# Designing a minibinder against nucleoid-associated protein EG849_04150

The target was the nucleoid-associated protein EG849_04150 from Flavobacterium.

Target sequence: MFGDLMGMMGKLKETQQKIEETKKRLDSVLIDEQSSDGLLKVTLTANRTVKSIEVDDSLLEDKEQLEDYLVLVMNKAIEKASKVNDAELGAVAQDGMPNIPGLDMFK

Starting binder: SSPEEVVDLLIELAELIEEIAEVGEEGLTEASIRLFERLYRAYRRGGVSDELEEAERMARRRVARLRRALRRKRS

A model of the two together, with the target as the first chain:
Amino acid sequence: MFGDLMGMMGKLKETQQKIEETKKRLDSVLIDEQSSDGLLKVTLTANRTVKSIEVDDSLLEDKEQLEDYLVLVMNKAIEKASKVNDAELGAVAQDGMPNIPGLDMFK
Amino acid sequence: SSPEEVVDLLIELAELIEEIAEVGEEGLTEASIRLFERLYRAYRRGGVSDELEEAERMARRRVARLRRALRRKRS
């Protein structure tokens, strides 16, 4: 078969399985973020699922202020969760795809 | 695209290359293998890059072309 294409497909399928296992594990990895004053706290999984939002009563007095806090803190939390997710899945994918110099089906 | 999406695309492309090779399309087979190598190398170099994005786009177009070619040969 065209060089090592079939062998590489086997490695890719193993990597695919490891990626799925890691995605499942990331549902148990928690990411916490909060506003600088601590009045808004959020918890996400590394898969960006929101687990909880804790709002201090003082933020309930001003709807527009709460909305601004939510945008800021949620975007920060999503960025943090995304960095963890990308690092974990990227590491698994790279580990399963070794550097193959001369992957050239024309040898 | 995510690492999972790139891995899935590489697998799909490899499977179609095997199928198209079986029906005797040597030129399309060889061109598709070079594209597989390009995508694999672009991904292994890591990160977000224009090279990876271009290779992914080309690979998805190639998958569609291979599927069309297989339908014609098998009908």

All structures and binding effects described here were predicted by computation, and none was measured in a laboratory.

## Binder helix 1 and the target's helical face

The first mutant combined Glu4→Asp, Glu15→Lys and Ala21→Ile in helix 1, and greatly underperformed the starting design in silico. Glu4 and Glu15 had formed salt bridges with target Lys23 and Lys13, while Ala21 had rested against target Phe2. The mutant could not be placed reliably, but a lysine facing Lys13 may have turned attraction into repulsion.

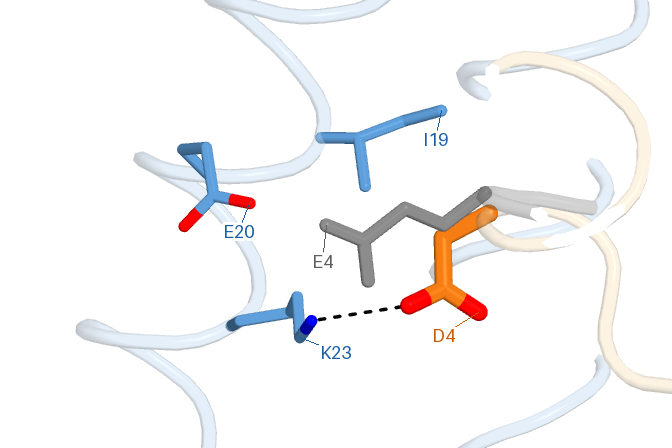
Glu4→Asp near target Ile19, Glu20 and Lys23, with the old side chain gray, the new one orange and target residues blue. Here and below, any dashes link polar atoms that lie close in one sampled model; the text follows the consensus of the predictions, so the two can differ.

Ile11→Val in helix 1, paired with Tyr43→Val in helix 2, was predicted to be helpful. Val11 kept isoleucine's contacts with target Leu12, Lys13 and Gln16. Val43 stayed against target Met97 but gave up Ala93 and a backbone hydrogen bond to Gln94, which binder Arg44 now made instead. Smaller side chains may have let the helices seat better. This mutant became the running best.

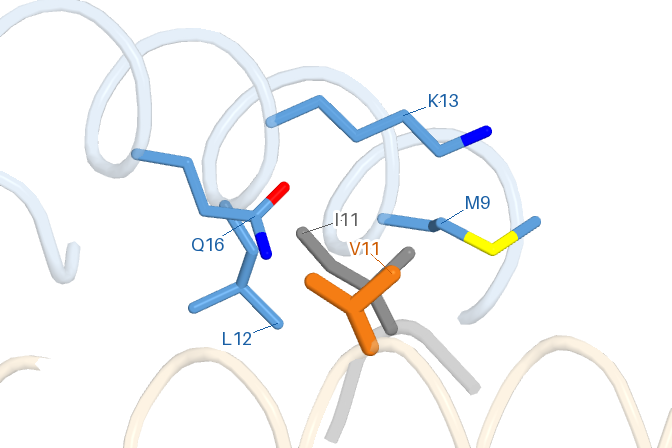
Ile11→Val beside target Leu12, Lys13 and Gln16.

Glu4→Asp with Leu10→Phe, both in helix 1, was predicted to be very harmful. Asp4 preserved the salt bridge to target Lys23. Phe10 retained target Leu12 but lost Met97, and binder Arg44 lost its bond to target Gln94. The ring may have fitted poorly where leucine had spanned the target's helix and loop.

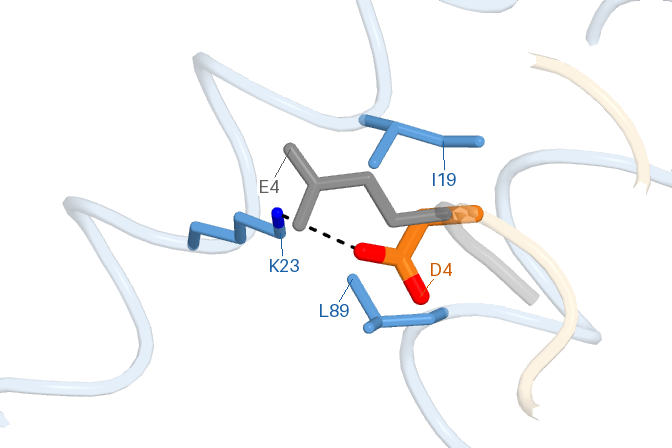
Glu4→Asp beside target Ile19, Lys23 and Leu89.

## Binder helix 2 and the target loop

Val7→His, Val43→Phe and Arg44→Val together underperformed badly in silico, leaving no dependable model of the complex. Val7 had lain against target Thr15 and Ile19, and Val43 against Met97, sites that rings might crowd. Arg44 had hydrogen-bonded to target Gln94, Met97 and Asn99, and valine's side chain cannot form such bonds.

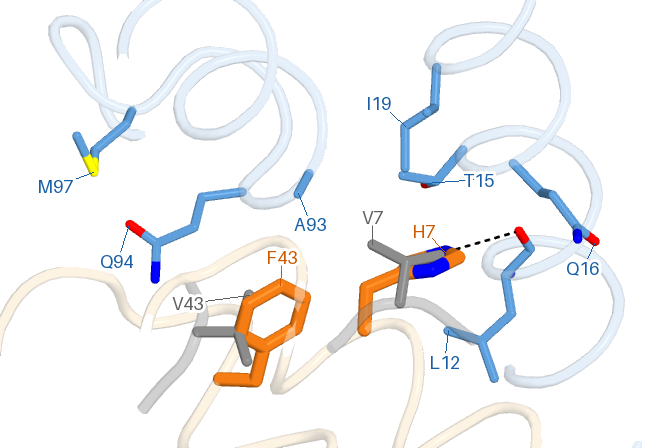
Val7→His and Val43→Phe with target Thr15, Ile19, Ala93 and Met97.

A mutant carrying Val11→Glu and Glu37→Tyr was predicted to be strongly harmful, and its binding mode was uncertain. Glu37, in helix 2, had only grazed target Leu103. The likelier culprit was Glu11, which put a charge where valine had covered the hydrophobic target Leu12.

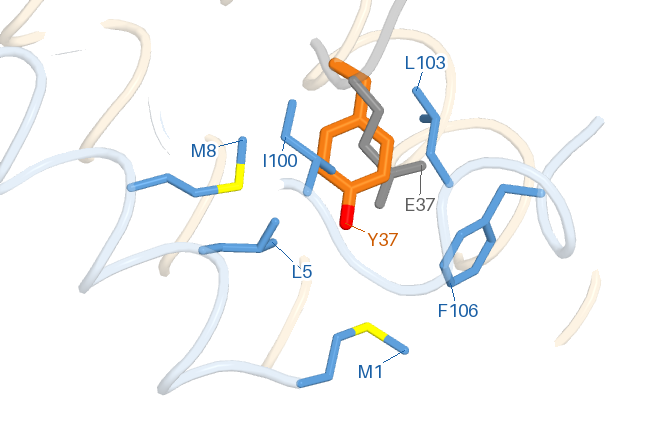
Glu37→Tyr near target Ile100, Leu103 and Phe106.

Val11→Ile with Tyr40→Met underperformed the running best in silico. The binder adopted another pose, in which neither new residue held a consistent contact. Tyr40, in helix 2, had nestled among target Met97, Ile100 and Leu103 while hydrogen-bonding to the backbone of Pro98. Methionine lacks the polar group for that bond, which may have loosened the arrangement.

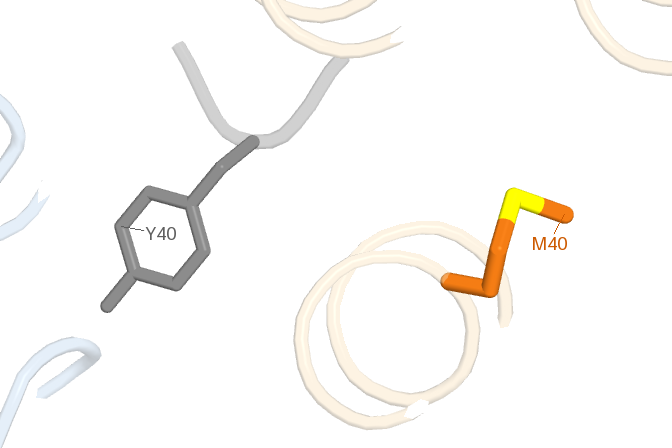
Tyr40→Met, with the old binder laid onto the new pose and no target residue close enough to draw.

The pairing of Val43→Ile and Arg44→Met was predicted to do considerable harm. The pose shifted, and both Ile43 and binder Leu10 lost hold of target Met97. Met44 still touched Met97 but made none of arginine's hydrogen bonds, suggesting that nonpolar contact alone was a poor substitute.

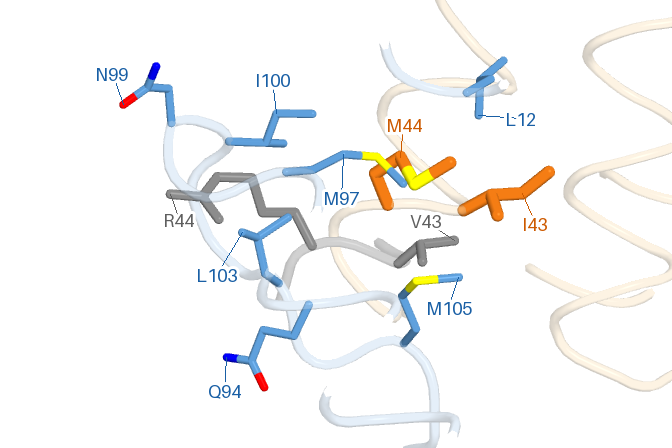
Arg44→Met and Val43→Ile near target Gln94, Met97 and Asn99.

Tyr40→Leu and Arg44→Ile underperformed by a wide margin in silico, and no trustworthy pose emerged. Both original side chains had hydrogen-bonded to the target loop. A loop's exposed backbone needs polar partners, and these aliphatic replacements presumably left it unsatisfied.

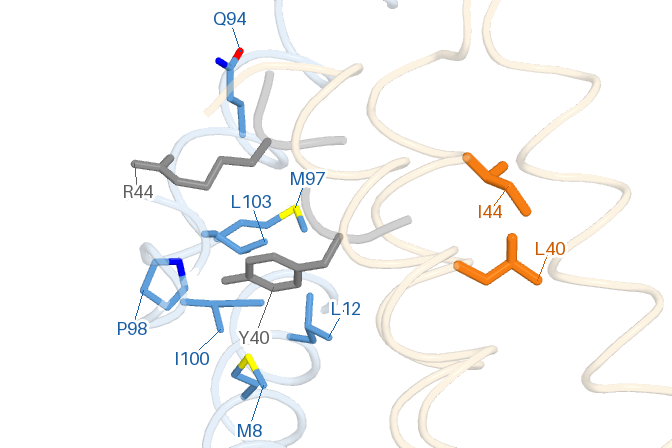
Tyr40→Leu and Arg44→Ile, laid onto the earlier pose, with target Met97, Pro98, Ile100 and Leu103.

For Phe36→Lys with Arg44→Lys, the prediction was severe harm, without a settled position on the target. Phe36, in helix 2, had covered target Leu5, Met8 and Leu12, a nonpolar patch probably hostile to a charge. Lys44 conserved arginine's charge but not its broad hydrogen-bonding group.

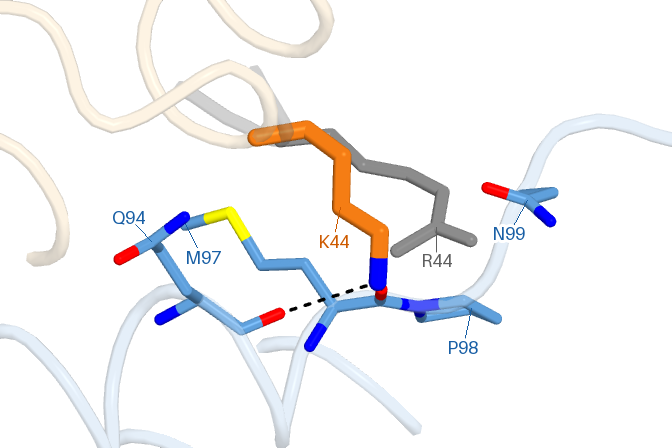
Arg44→Lys beside target Gln94, Met97, Pro98 and Asn99.

## The target's N-terminal patch and the neighbouring loop

Ala14→Leu and Glu15→Ala in helix 1, with Ile33→Tyr in helix 2, outperformed the running best in silico. Leu14 contacted target Met8 and Met9, where alanine had met Leu5 and Met9, and Tyr33 lay on target Leu5, whereas isoleucine had touched Phe2. Ala15 gave up the salt bridge to target Lys13 and only brushed Met9. Fuller coverage of the hydrophobic patch may have outweighed that loss. All three mutations were carried forward.

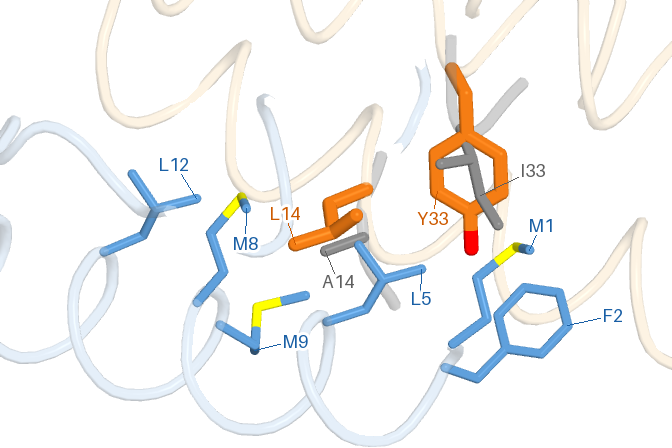
Ala14→Leu and Ile33→Tyr with target Phe2, Leu5, Met8 and Met9.

Tyr33→Ile and Val43→Tyr restored two starting residues and were predicted to be highly harmful. The binder took a different pose: Ile33 had no lasting contact to replace tyrosine's with target Leu5, and position 43 left target Met97 for a faint contact with Phe2. Both residues had made contacts in the starting design, so their effect appeared to depend on their surroundings.

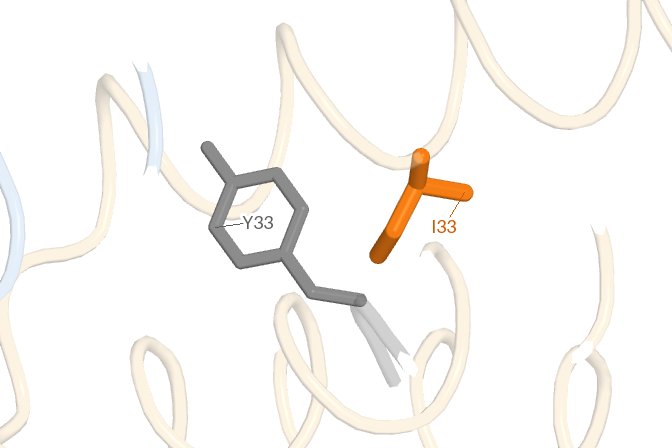
Tyr33→Ile, with the old binder laid onto the new pose and no target residue within drawing range.

Glu37→Thr with Val43→Tyr underperformed in silico. Thr37 kept target Leu103 and removed a like-charge pairing with Asp104, while Tyr43 added contacts and hydrogen bonds with target Ala93 and Gln94. Elsewhere, however, binder Pro3 lost target Leu89 and Gly90, and binder Leu10 lost target Met97. The local gains may have come at the expense of helix 1.

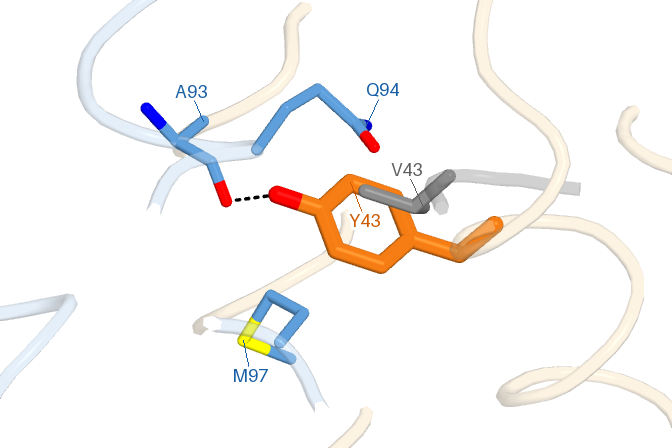
Val43→Tyr beside target Ala93, Gln94 and Met97.

Val11→Glu and Tyr40→Phe were predicted to be very harmful, and the complex could not be modelled with confidence. Glu11 again put a charge where valine had covered target Leu12. Phe40 kept the ring but lacked the hydroxyl for bonding to target Pro98. Either could have been responsible.

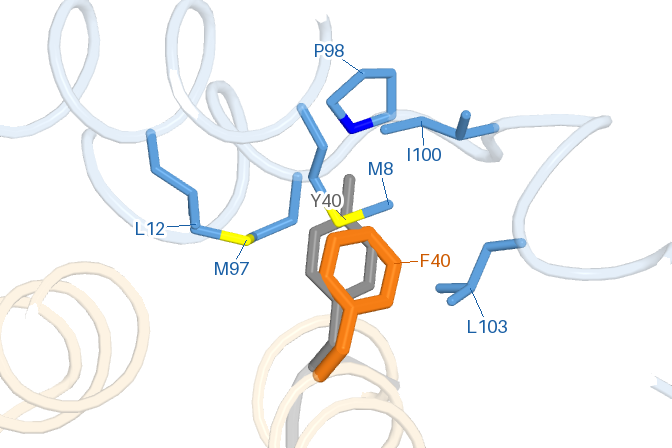
Tyr40→Phe, laid onto the earlier pose, with target Met8, Met97, Pro98, Ile100 and Leu103.

The mutant with Tyr40→Gln and Ser49→Asp outperformed the running best in silico and replaced it. Gln40 gave up target Met8 and Leu103 but lay along Met97, Pro98 and Ile100, keeping the hydrogen bond to the Pro98 backbone. Binder Tyr33 now reached target Met8. Position 49, in a binder loop, had no stable contact before or after. Polarity at position 40 thus seemed more important than a ring, although the contacts did not fully explain the gain.

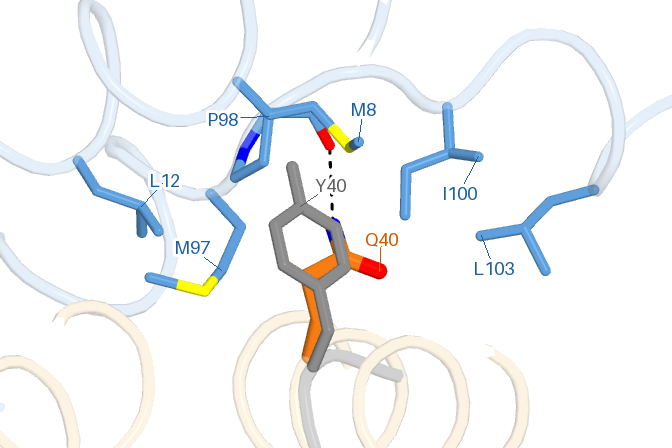
Tyr40→Gln among target Met8, Met97, Pro98 and Ile100.

## The hydrophobic centre and its rim

Leu14→Glu with Glu18→Asp, both in helix 1, underperformed heavily in silico. Glu14 remained against target Leu5 and Met9 but lost Met8, as did binder Tyr33. Position 18 was marginal to the interface with either residue, so the cost probably came from a carboxylate on the nonpolar patch.

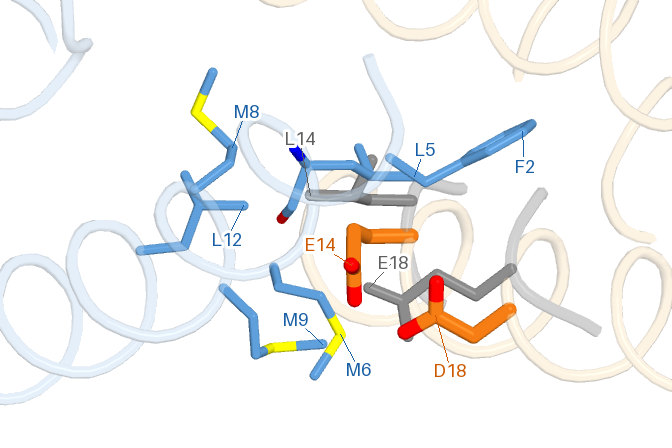
Leu14→Glu and Glu18→Asp near target Leu5, Met6, Met8 and Met9.

Pro3→Val and Glu4→Leu, at the start of helix 1, together with Glu37→Lys were predicted to be severely harmful. Val3 kept target Leu89 but lost Gly90, and Leu4 forfeited the salt bridge to target Lys23. Lys37 left target Ile100 and Leu103 for Lys107, a residue of like charge. Any of these changes could have contributed.

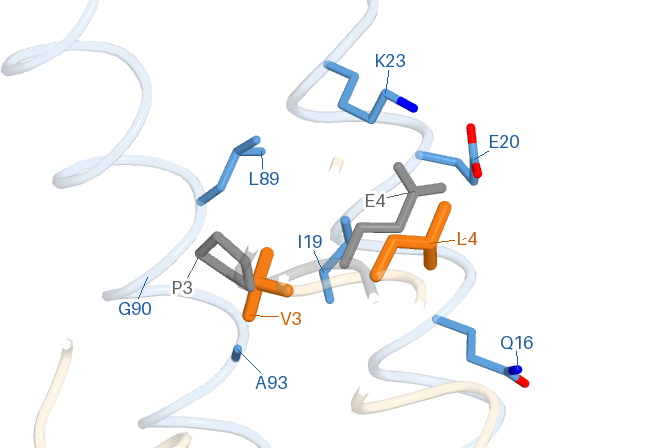
Glu4→Leu and Pro3→Val with target Ile19, Glu20, Lys23, Leu89 and Gly90.

Leu14→Met with Gln40→Ser was predicted to be harmless but no improvement, so the running best stood. Met14, similarly hydrophobic, preserved the contacts with target Leu5, Met8 and Met9. Ser40 only skimmed the target loop and lost the bond to Pro98, showing that this bond was not indispensable. New contacts from binder Tyr33 and Arg34 to target Leu103 may have compensated.

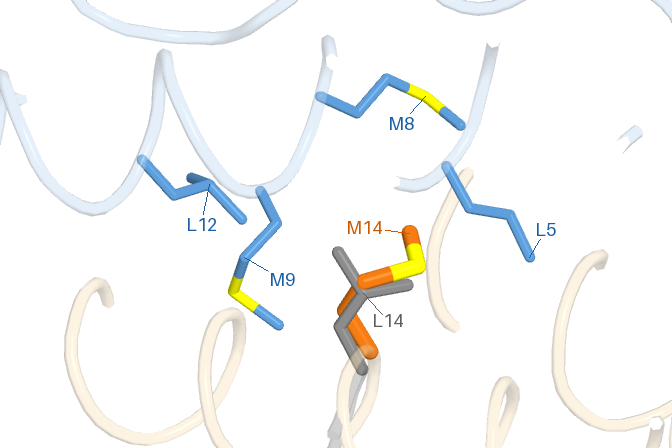
Leu14→Met against target Leu5, Met8, Met9 and Leu12.

Combining Val7→Ile, Leu14→Ala and Arg44→Val was predicted to be harmful. Ile7 added target Gln16 to valine's contacts, but Ala14 no longer reached target Met8. Val44 kept the backbone bond to target Gln94, yet positions 44 and 40 both lost their bonds to Pro98. A weaker hold on both patch and loop was a plausible cause.

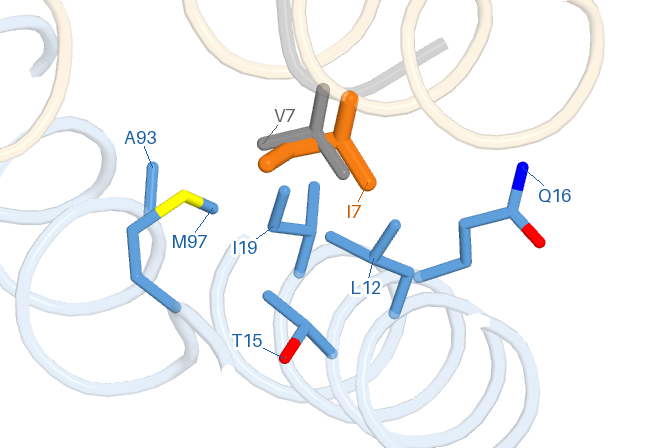
Val7→Ile beside target Thr15, Gln16, Ile19 and Ala93.

Leu10→Ala with Arg44→Gln underperformed in silico. Ala10 touched target Leu12 but fell short of Met97. Gln44 retained target Gln94 and Met97 but not the hydrogen bond to Pro98. Both side chains may have been too short to hold the loop as before.

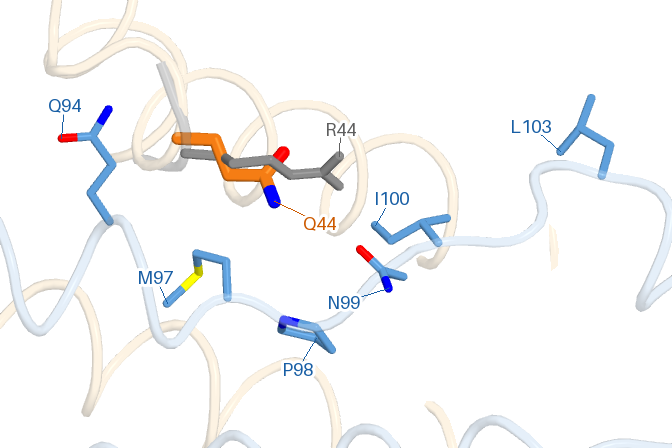
Arg44→Gln near target Gln94, Met97 and Pro98.

## The interface as a whole

The best design carried Ile11→Val, Ala14→Leu, Glu15→Ala, Ile33→Tyr, Tyr40→Gln, Tyr43→Val and Ser49→Asp. It far outperformed the starting design in silico, and its interface was predicted with confidence.

Final binder: SSPEEVVDLLVELLALIEEIAEVGEEGLTEASYRLFERLQRAVRRGGVDDELEEAERMARRRVARLRRALRRKRS

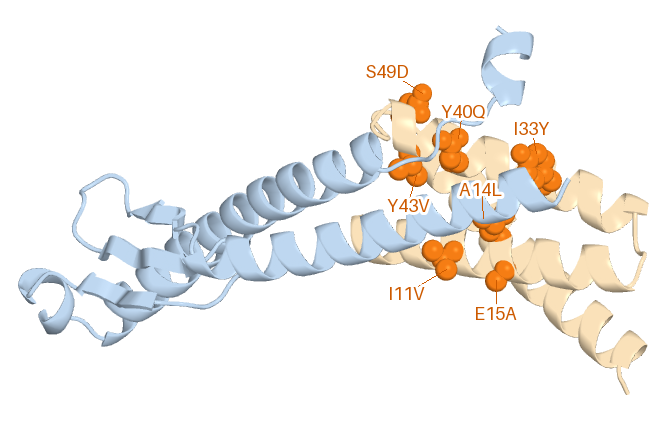
The final complex, with the target pale blue, the binder pale orange and side chains that differ from the start as orange spheres.

Because every mutant changed several residues, preferences at single positions remain inferences. The predictions favored a hydrophobic centre over target Leu5, Met8, Met9 and Leu12, built from leucine or methionine at binder position 14 and the rings of Tyr33 and Phe36. Binder Leu10 spanned target Leu12 and Met97, while compact valines suited positions 7, 11 and 43.

At the target loop, the predictions favored polar side chains: glutamine at binder position 40, with serine tolerated, and arginine at 44, both able to bond to the backbone of target Pro98. At the rim, they favored keeping binder Pro3 against target Leu89 and Gly90, Glu4 paired with target Lys23, and Glu37 beside target Ile100 and Leu103. They disfavored charges at binder positions 11, 14 and 36, rings at 7, 10 and 43, purely nonpolar residues at 40, and every tested replacement of Arg44.